# Designing a nanobody against a Mycenaceae acyl-CoA-binding protein

Let's begin with the surface that the nanobody covers. Our target, an acyl-CoA-binding protein from the fungal family Mycenaceae, presents a patch of helices and an adjoining loop. Tyrosines, tryptophans and a methionine give it a partly hydrophobic character, while lysines add positive charge.

Here is the target: MAKEKFEAATEIAKNLPRHASLKRSGDDALYLYGYYMQATAGDNNTPRPGASLKAKWDAWNSAKGTPKEKACTMYVERVVKILTAAGDPESKRYLAQIEAAK

And here is the starting nanobody: QVQLVESGGGLVQAGGSLRLSCAASGYTGSIVVVGWFRQAPGKEREGVAAMIFFDDMPLYADSVKGRFTISRDKGKNTVYLQMDSLKPEDTATYYCAAIDSSSDSNGYSQWGQGTQVTVSS

Here is the predicted structure of the unmutated complex.
Amino acid sequence: MAKEKFEAATEIAKNLPRHASLKRSGDDALYLYGYYMQATAGDNNTPRPGASLKAKWDAWNSAKGTPKEKACTMYVERVVKILTAAGDPESKRYLAQIEAAK
Amino acid sequence: QVQLVESGGGLVQAGGSLRLSCAASGYTGSIVVVGWFRQAPGKEREGVAAMIFFDDMPLYADSVKGRFTISRDKGKNTVYLQMDSLKPEDTATYYCAAIDSSSDSNGYSQWGQGTQVTVSS
Repeated sequence: MAKEKFEAATEIAKNLPRHASLKRSGDDALYLYGYYMQATAGDNNTPRPGASLKAKWDAWNSAKGTPKEKACTMYVERVVKILTAAGDPESKRYLAQIEAAK
Repeated sequence: QVQLVESGGGLVQAGGSLRLSCAASGYTGSIVVVGWFRQAPGKEREGVAAMIFFDDMPLYADSVKGRFTISRDKGKNTVYLQMDSLKPEDTATYYCAAIDSSSDSNGYSQWGQGTQVTVSS
């Protein structure tokens, strides 16, 4: 259920940067990273890193306490939001792909 | 399931180096984090370093930053801990552990048996 839609959404998210019609903010990228890590690894109990790694770590850390199934849902919903805002034919195909995942 | 085996421990003089290996076998495709932990006699187990597999992000405890380096060989399913500038206070049993996305448990679900590191003054 949530896991199958999550897996579809993660594959689709790999393709988002390659489409000129799909705009993804830095906040979207960090949100997706944070909930990806919460969904797959659970709570962040690691030491905070320096410099260029802080933003990703903070995004994961801010998802702390979210159950893994809910983290999957949070990730999927954000991907759906991005695709819905784009609205082009390829984005609609991706939306149908997520909807069809069991 | 994933099985983890540590190797590379031993006795070394202060200022010396050791390289620990954490070899993973079984179904390794669901590993998302490998962490190194250590426990000295009479002390609680503490995290030392971790490798986040999604983006190869290395993480270190403050006590080992600049001295220890975690790395990964995807071809051999092995994570390494290079330990340089070793101090007597680094003496401990070192364990590797994995977070497996297919497991129902939250956190590290697979643990190695440990390897001893002894740093003499």

Every structure and outcome we discuss is computed, and none is measured in an experiment. Numbering runs sequentially along each chain, without an antibody scheme.

At the start, the binder's CDR2 loop, including I52, F54, D55 and L59, covers the target's aromatic residues. CDR1 meets target T40 and A41, and CDR3 reaches those residues along with target D43 and K68. Each variant is built on the current lead, meaning the best design so far, and is compared with it. All changes are in the binder.

1. We first change N to Y at position 106, and computed binding goes down. The asparagine hydrogen-bonds to the backbone of target D43, a job that a long aromatic side chain may be unable to do. The variant's placement is uncertain, so that remains an inference, and we keep the starting design.

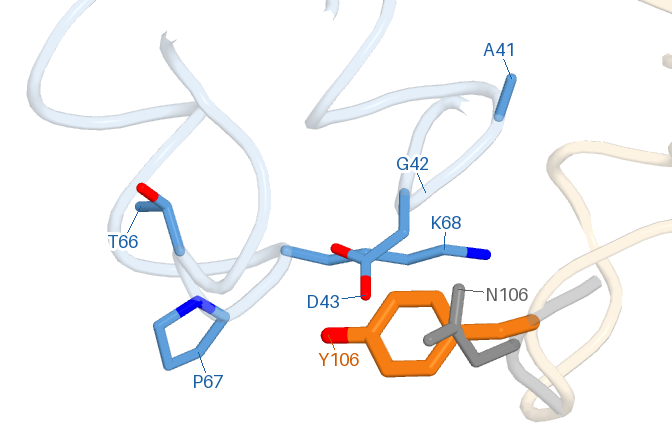
N to Y at position 106 near target D43 and K68, with the old side chain gray, the new one orange and target residues blue. Each close-up shows one of several predicted models, with close polar atoms joined by dashes; some don't hold up in repeat predictions, and the text doesn't count them.

2. Changing L to M at position 59 is predicted to weaken binding. The leucine nestles against target T46, P49 and W57. Methionine is also hydrophobic, but it is unbranched and more flexible. With no reliable structure for the variant, we can only suspect that shape matters here.

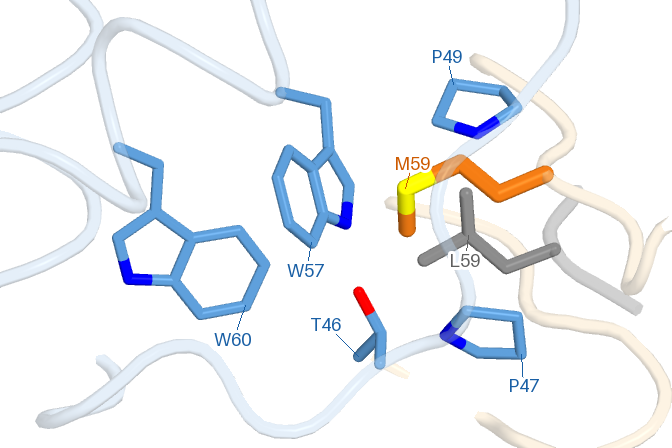
L to M at position 59, beside target T46, P49 and W57.

3. Now take L to N at position 59, N to I at position 106 and G to L at position 107. Predicted binding is reduced. A polar group replaces the leucine by target W57, the amide that bonds to target D43 disappears, and bulk arrives where glycine just grazes target A41. Any of these could hurt, and the new contacts are unresolved.

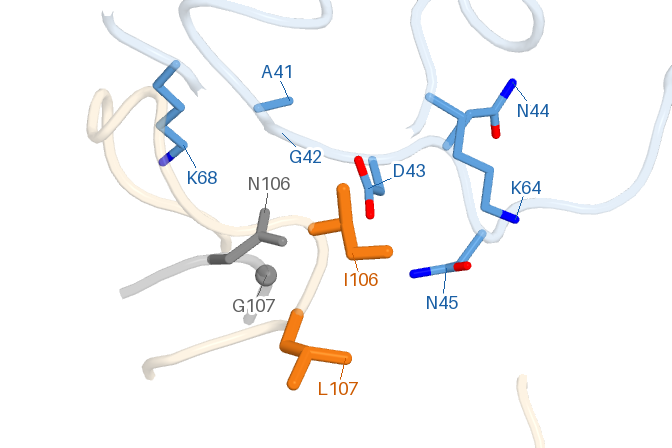
N to I at position 106 and G to L at position 107, overlaid on the earlier pose near target A41 and D43.

4. With I to T at position 52, D to Y at position 55 and I to R at position 99, computed binding drops. In the current lead, the isoleucines make nonpolar contact with target M37, W60 and A41, while the aspartate forms a salt bridge with target K56. The variant cannot be placed reliably, but each change plausibly spoils a chemical match.

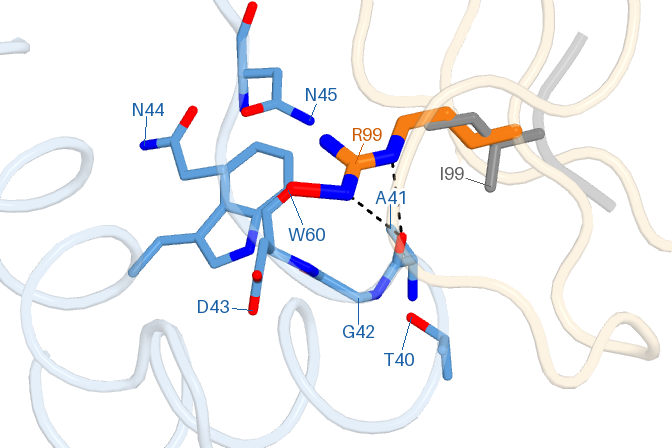
I to R at position 99, with target T40, A41 and W60.

5. Next comes M to Y at position 57, for which predicted binding is reduced. Methionine lies against target L53, and its pliable chain may adapt to that leucine better than a rigid ring can. Where the tyrosine would settle is unclear.

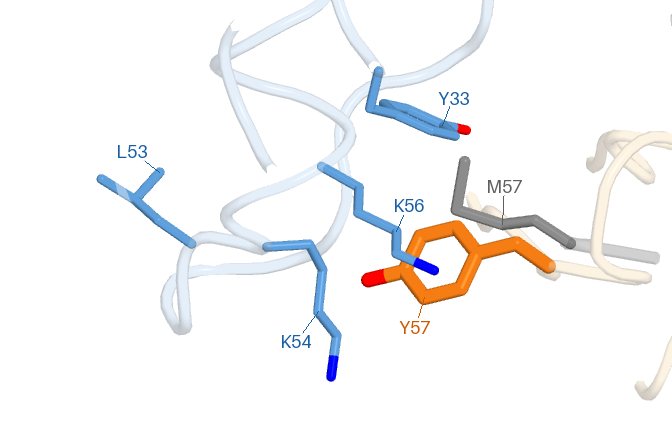
M to Y at position 57, near target L53 and K56.

6. Together, D to W at position 55, L to V at position 59 and N to D at position 106 are predicted to weaken binding. We give up the charge facing target K56, shorten the side chain against target P49 and W57, and remove a hydrogen-bond donor beside the acidic target D43. No dependable arrangement emerges, and we cannot separate these effects.

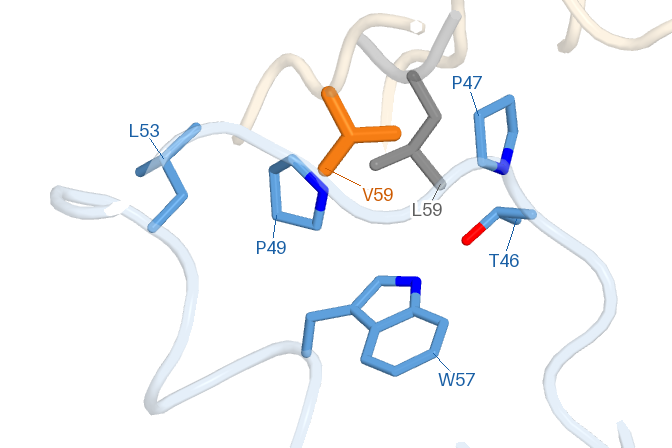
L to V at position 59, among target T46, P49 and W57.

7. What about N to F at position 106? Computed binding goes down. Phenylalanine's side chain cannot reproduce the hydrogen bond to the backbone of target D43. Although its own contacts are uncertain, it joins tyrosine in suggesting that a small amide suits this spot better than a ring.

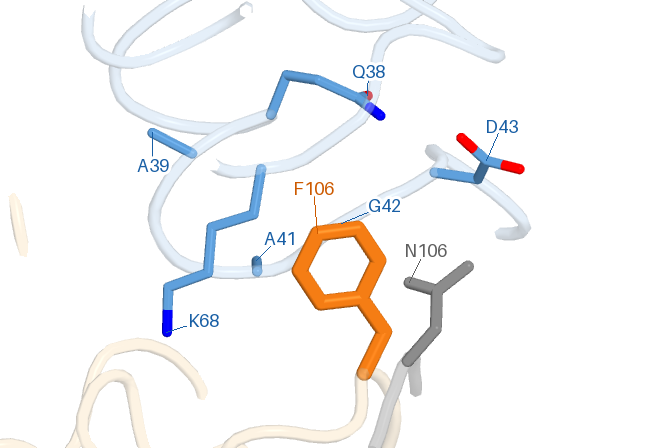
N to F at position 106, near target G42, D43 and K68.

8. When we change M to N at position 57, predicted binding is reduced. The model offers no trustworthy geometry, but asparagine is shorter and more polar than methionine, and probably a poorer neighbor for target L53. Both replacements here point toward a flexible, nonpolar side chain.

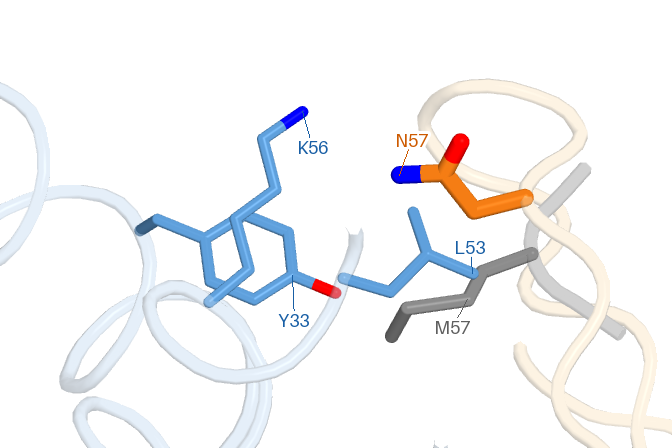
M to N at position 57, with target Y33, L53 and K56.

9. This variant combines I to K at position 52, S to E at position 101 and S to G at position 105, and computed binding falls. Charges replace the isoleucine against target M37 and W60 and the serine against target T40. Glycine might also loosen the loop where binder S105 has a backbone hydrogen bond to target K68. Without a settled structure, these remain possibilities.

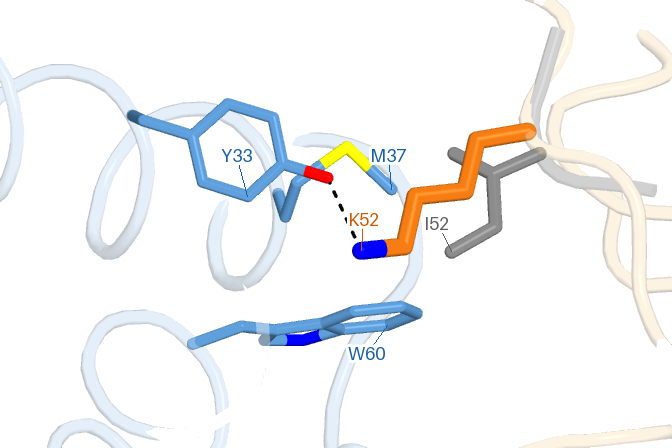
I to K at position 52, beside target Y33, M37 and W60.

10. Consider D to S at position 55, L to F at position 59 and N to R at position 106. The set is predicted to weaken binding. Serine cannot keep the salt bridge to target K56, and the larger residues may fit poorly by target W57 and D43. The modelled complex is too uncertain to tell us more.

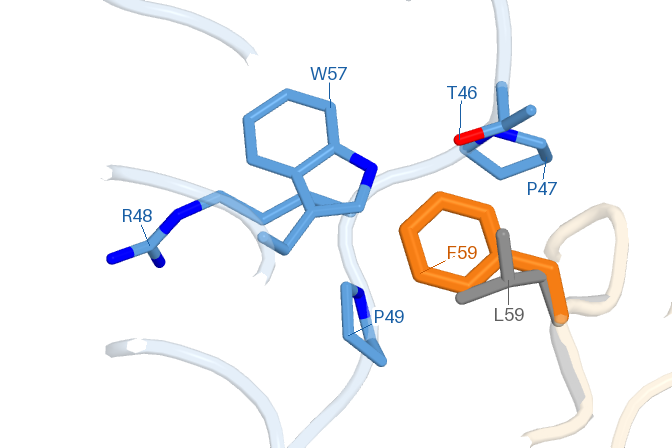
L to F at position 59, superimposed on the earlier pose by target T46, P49 and W57.

11. On its own, I to F at position 52 sends computed binding down. Isoleucine rests against target M37 and W60. Phenylalanine preserves the nonpolar character, so its size or flat shape may be the difficulty, though we lack a firm placement for it.

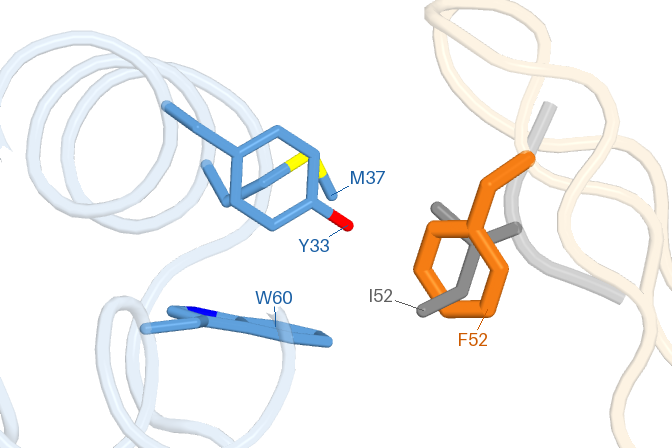
I to F at position 52, near target M37 and W60.

12. Moving to CDR1, we change V to W at position 33, and predicted binding is reduced. Valine only brushes target A41, so there is little direct contact to lose. The large indole may simply not fit, but its position is poorly defined.

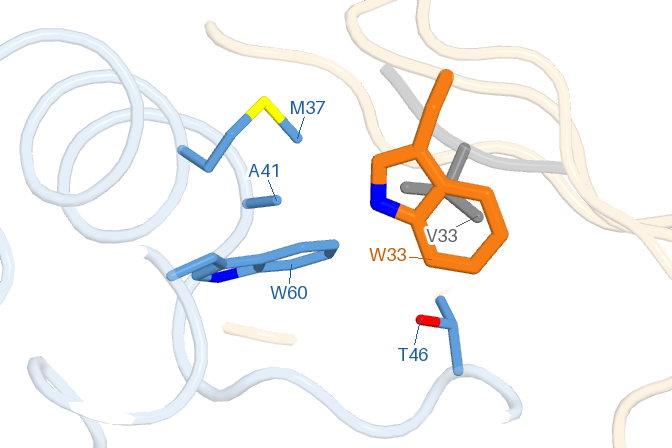
V to W at position 33, with target M37, A41 and W60.

13. Here we have I to Y at position 52, F to L at position 54 and D to Y at position 55. Computed binding goes down. The original residues engage target Y33, Y36, M37, K56 and W60, and we cannot say which contacts survive. The ring at position 52 and the lost charge are both suspects. The starting design is still the current lead.

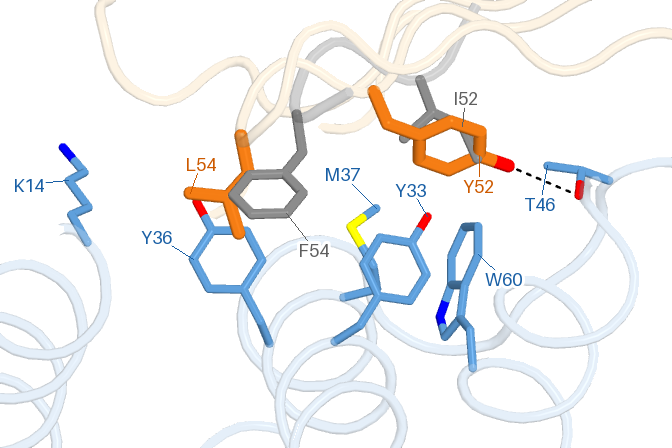
I to Y at position 52 and F to L at position 54, near target Y33, Y36 and W60.

14. We change V to A at position 32, and predicted binding is improved. Alanine touches target T40 and A41 just as valine does, so the contacts alone don't explain the gain. Perhaps a lone methyl group sits more comfortably against this helix. This variant becomes the current lead.

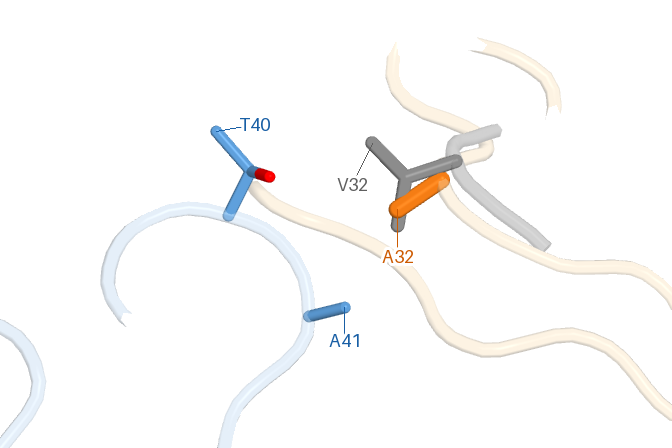
V to A at position 32, facing target T40 and A41.

15. Changing F to I at position 54 is predicted to strengthen binding. In the current lead, the ring meets target Y33, Y36 and M37, whereas isoleucine keeps only Y36. Broader contact is therefore not always favored, and the smaller side chain may let its neighbors settle more easily. We carry I54 forward with A32.

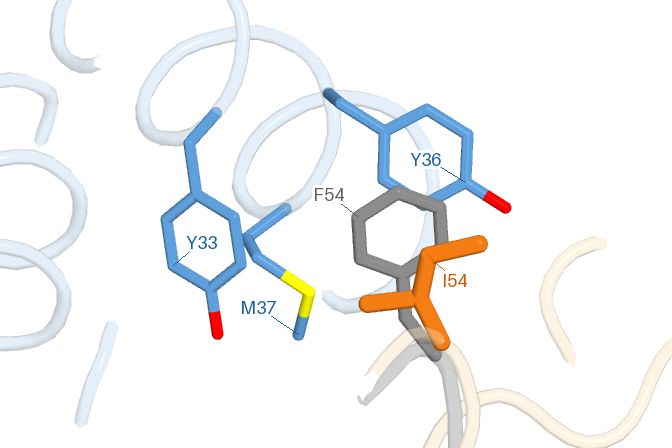
F to I at position 54, beside target Y33, Y36 and M37.

16. With D to Q at position 55, D to S at position 100 and S to G at position 105, computed binding goes down sharply. Binder D55 hydrogen-bonds to target Y33 and pairs with target K56. Binder D100 hardly reaches the target, while S105 has its backbone bond to target K68. Losing the salt bridge is a plausible cause, but the changes come together and the new geometry is unreliable. We keep none of them.

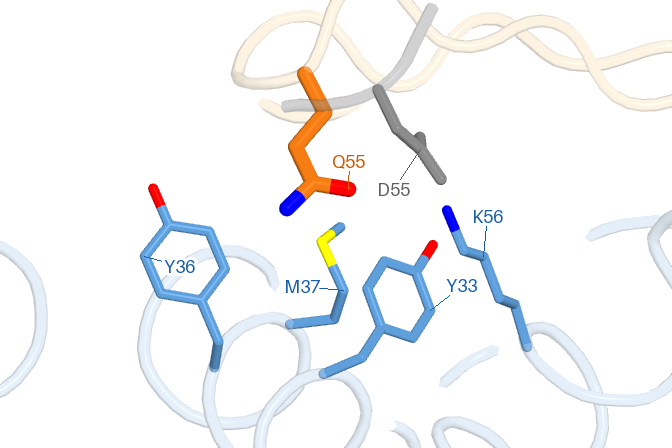
D to Q at position 55, near target Y33 and K56.

17. With V to L at position 33, S to N at position 102 and S to K at position 105, computed binding goes up sharply. Leucine rests against target W60, which valine only skims, and asparagine gains a hydrogen bond to target K3 where serine has no steady partner. Lysine gives up the backbone bond to target K68 and scarcely contacts it. The added reach at positions 33 and 102 may outweigh that loss, though no single change can take the credit. All three enter the current lead.

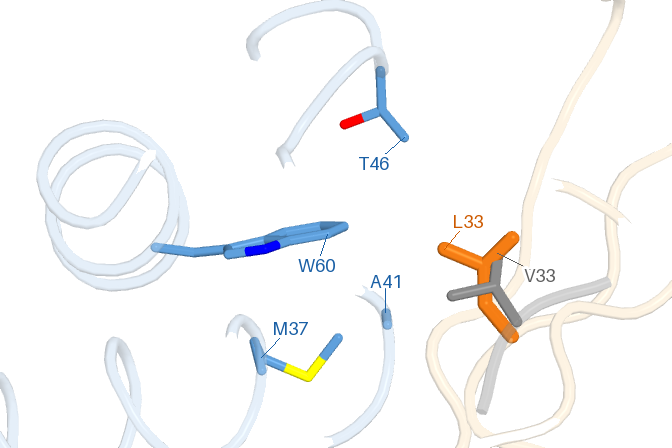
V to L at position 33, with target M37, A41 and W60.

18. Now we change A to L at position 32, and predicted binding is greatly reduced. Alanine sits against target T40 and A41, while the leucine variant has no well-defined placement. Since alanine also outperforms valine, the simplest reading is that space here is tight. Alanine stays.

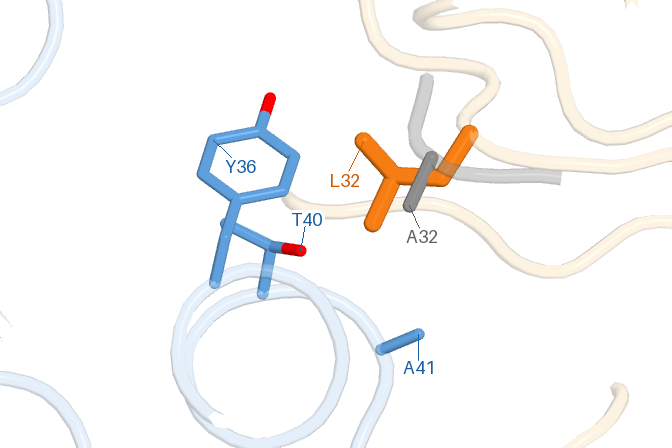
A to L at position 32, near target Y36, T40 and A41.

19. Changing D to E at position 55 is predicted to weaken binding by a large margin. Glutamate retains the salt bridge to target K56 and lies against both K56 and Y33, but the hydrogen bond to Y33 is gone. Binder M57 also loses its contact with target K56. One extra methylene seems to upset the local geometry even with the charge preserved, so we keep aspartate.

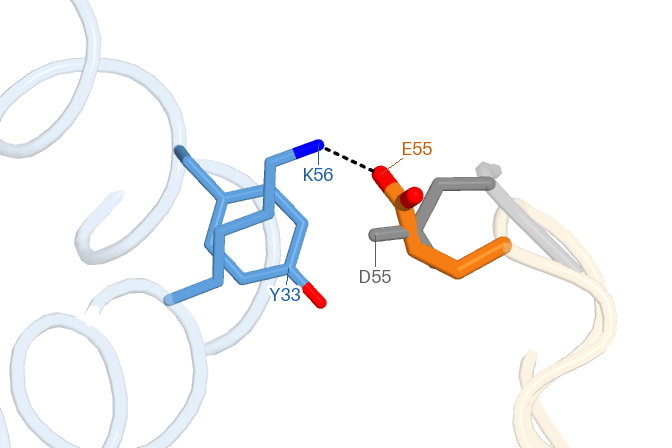
D to E at position 55, beside target Y33 and K56.

The best design overall is variant 17, which differs from the start in carrying A32, L33, I54, N102 and K105. Its predicted binding is greatly improved over the start, and its interface is modelled with confidence.

Here is its sequence: QVQLVESGGGLVQAGGSLRLSCAASGYTGSIALVGWFRQAPGKEREGVAAMIFIDDMPLYADSVKGRFTISRDKGKNTVYLQMDSLKPEDTATYYCAAIDSNSDKNGYSQWGQGTQVTVSS

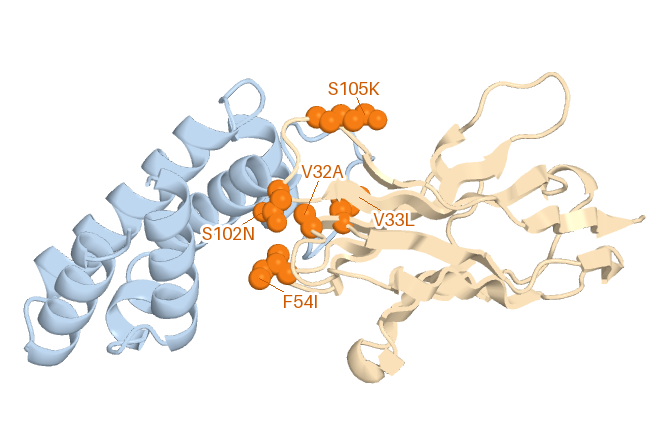
The whole final complex, with the target pale blue, the binder pale orange and the side chains that differ from the start as orange spheres.

So what does this target want from a binder? In CDR2, the predictions favor nonaromatic hydrophobic side chains: I52 against target M37 and W60, I54 against target Y36, M57 and P58 against target L53, and L59 against target T46, P49 and W57. Among them sits D55, whose charge and length appear to suit target K56 and Y33 together.

In CDR1, they favor a very small residue at position 32, facing target T40 and A41. In CDR3, binder I99 and S101 cover the same stretch of helix, and S103 makes a backbone hydrogen bond to target K68. A leucine at position 33 reaching target W60 and an asparagine at position 102 reaching target K3 are supported only as a set with binder K105.

The predictions argue against aromatic rings at positions 33, 52, 57 and 106, extra bulk at position 32, and a short polar residue at position 57. Even methionine for L59 or glutamate for D55 lowers computed binding, so on this surface the length and shape of a side chain need to be matched along with its chemistry.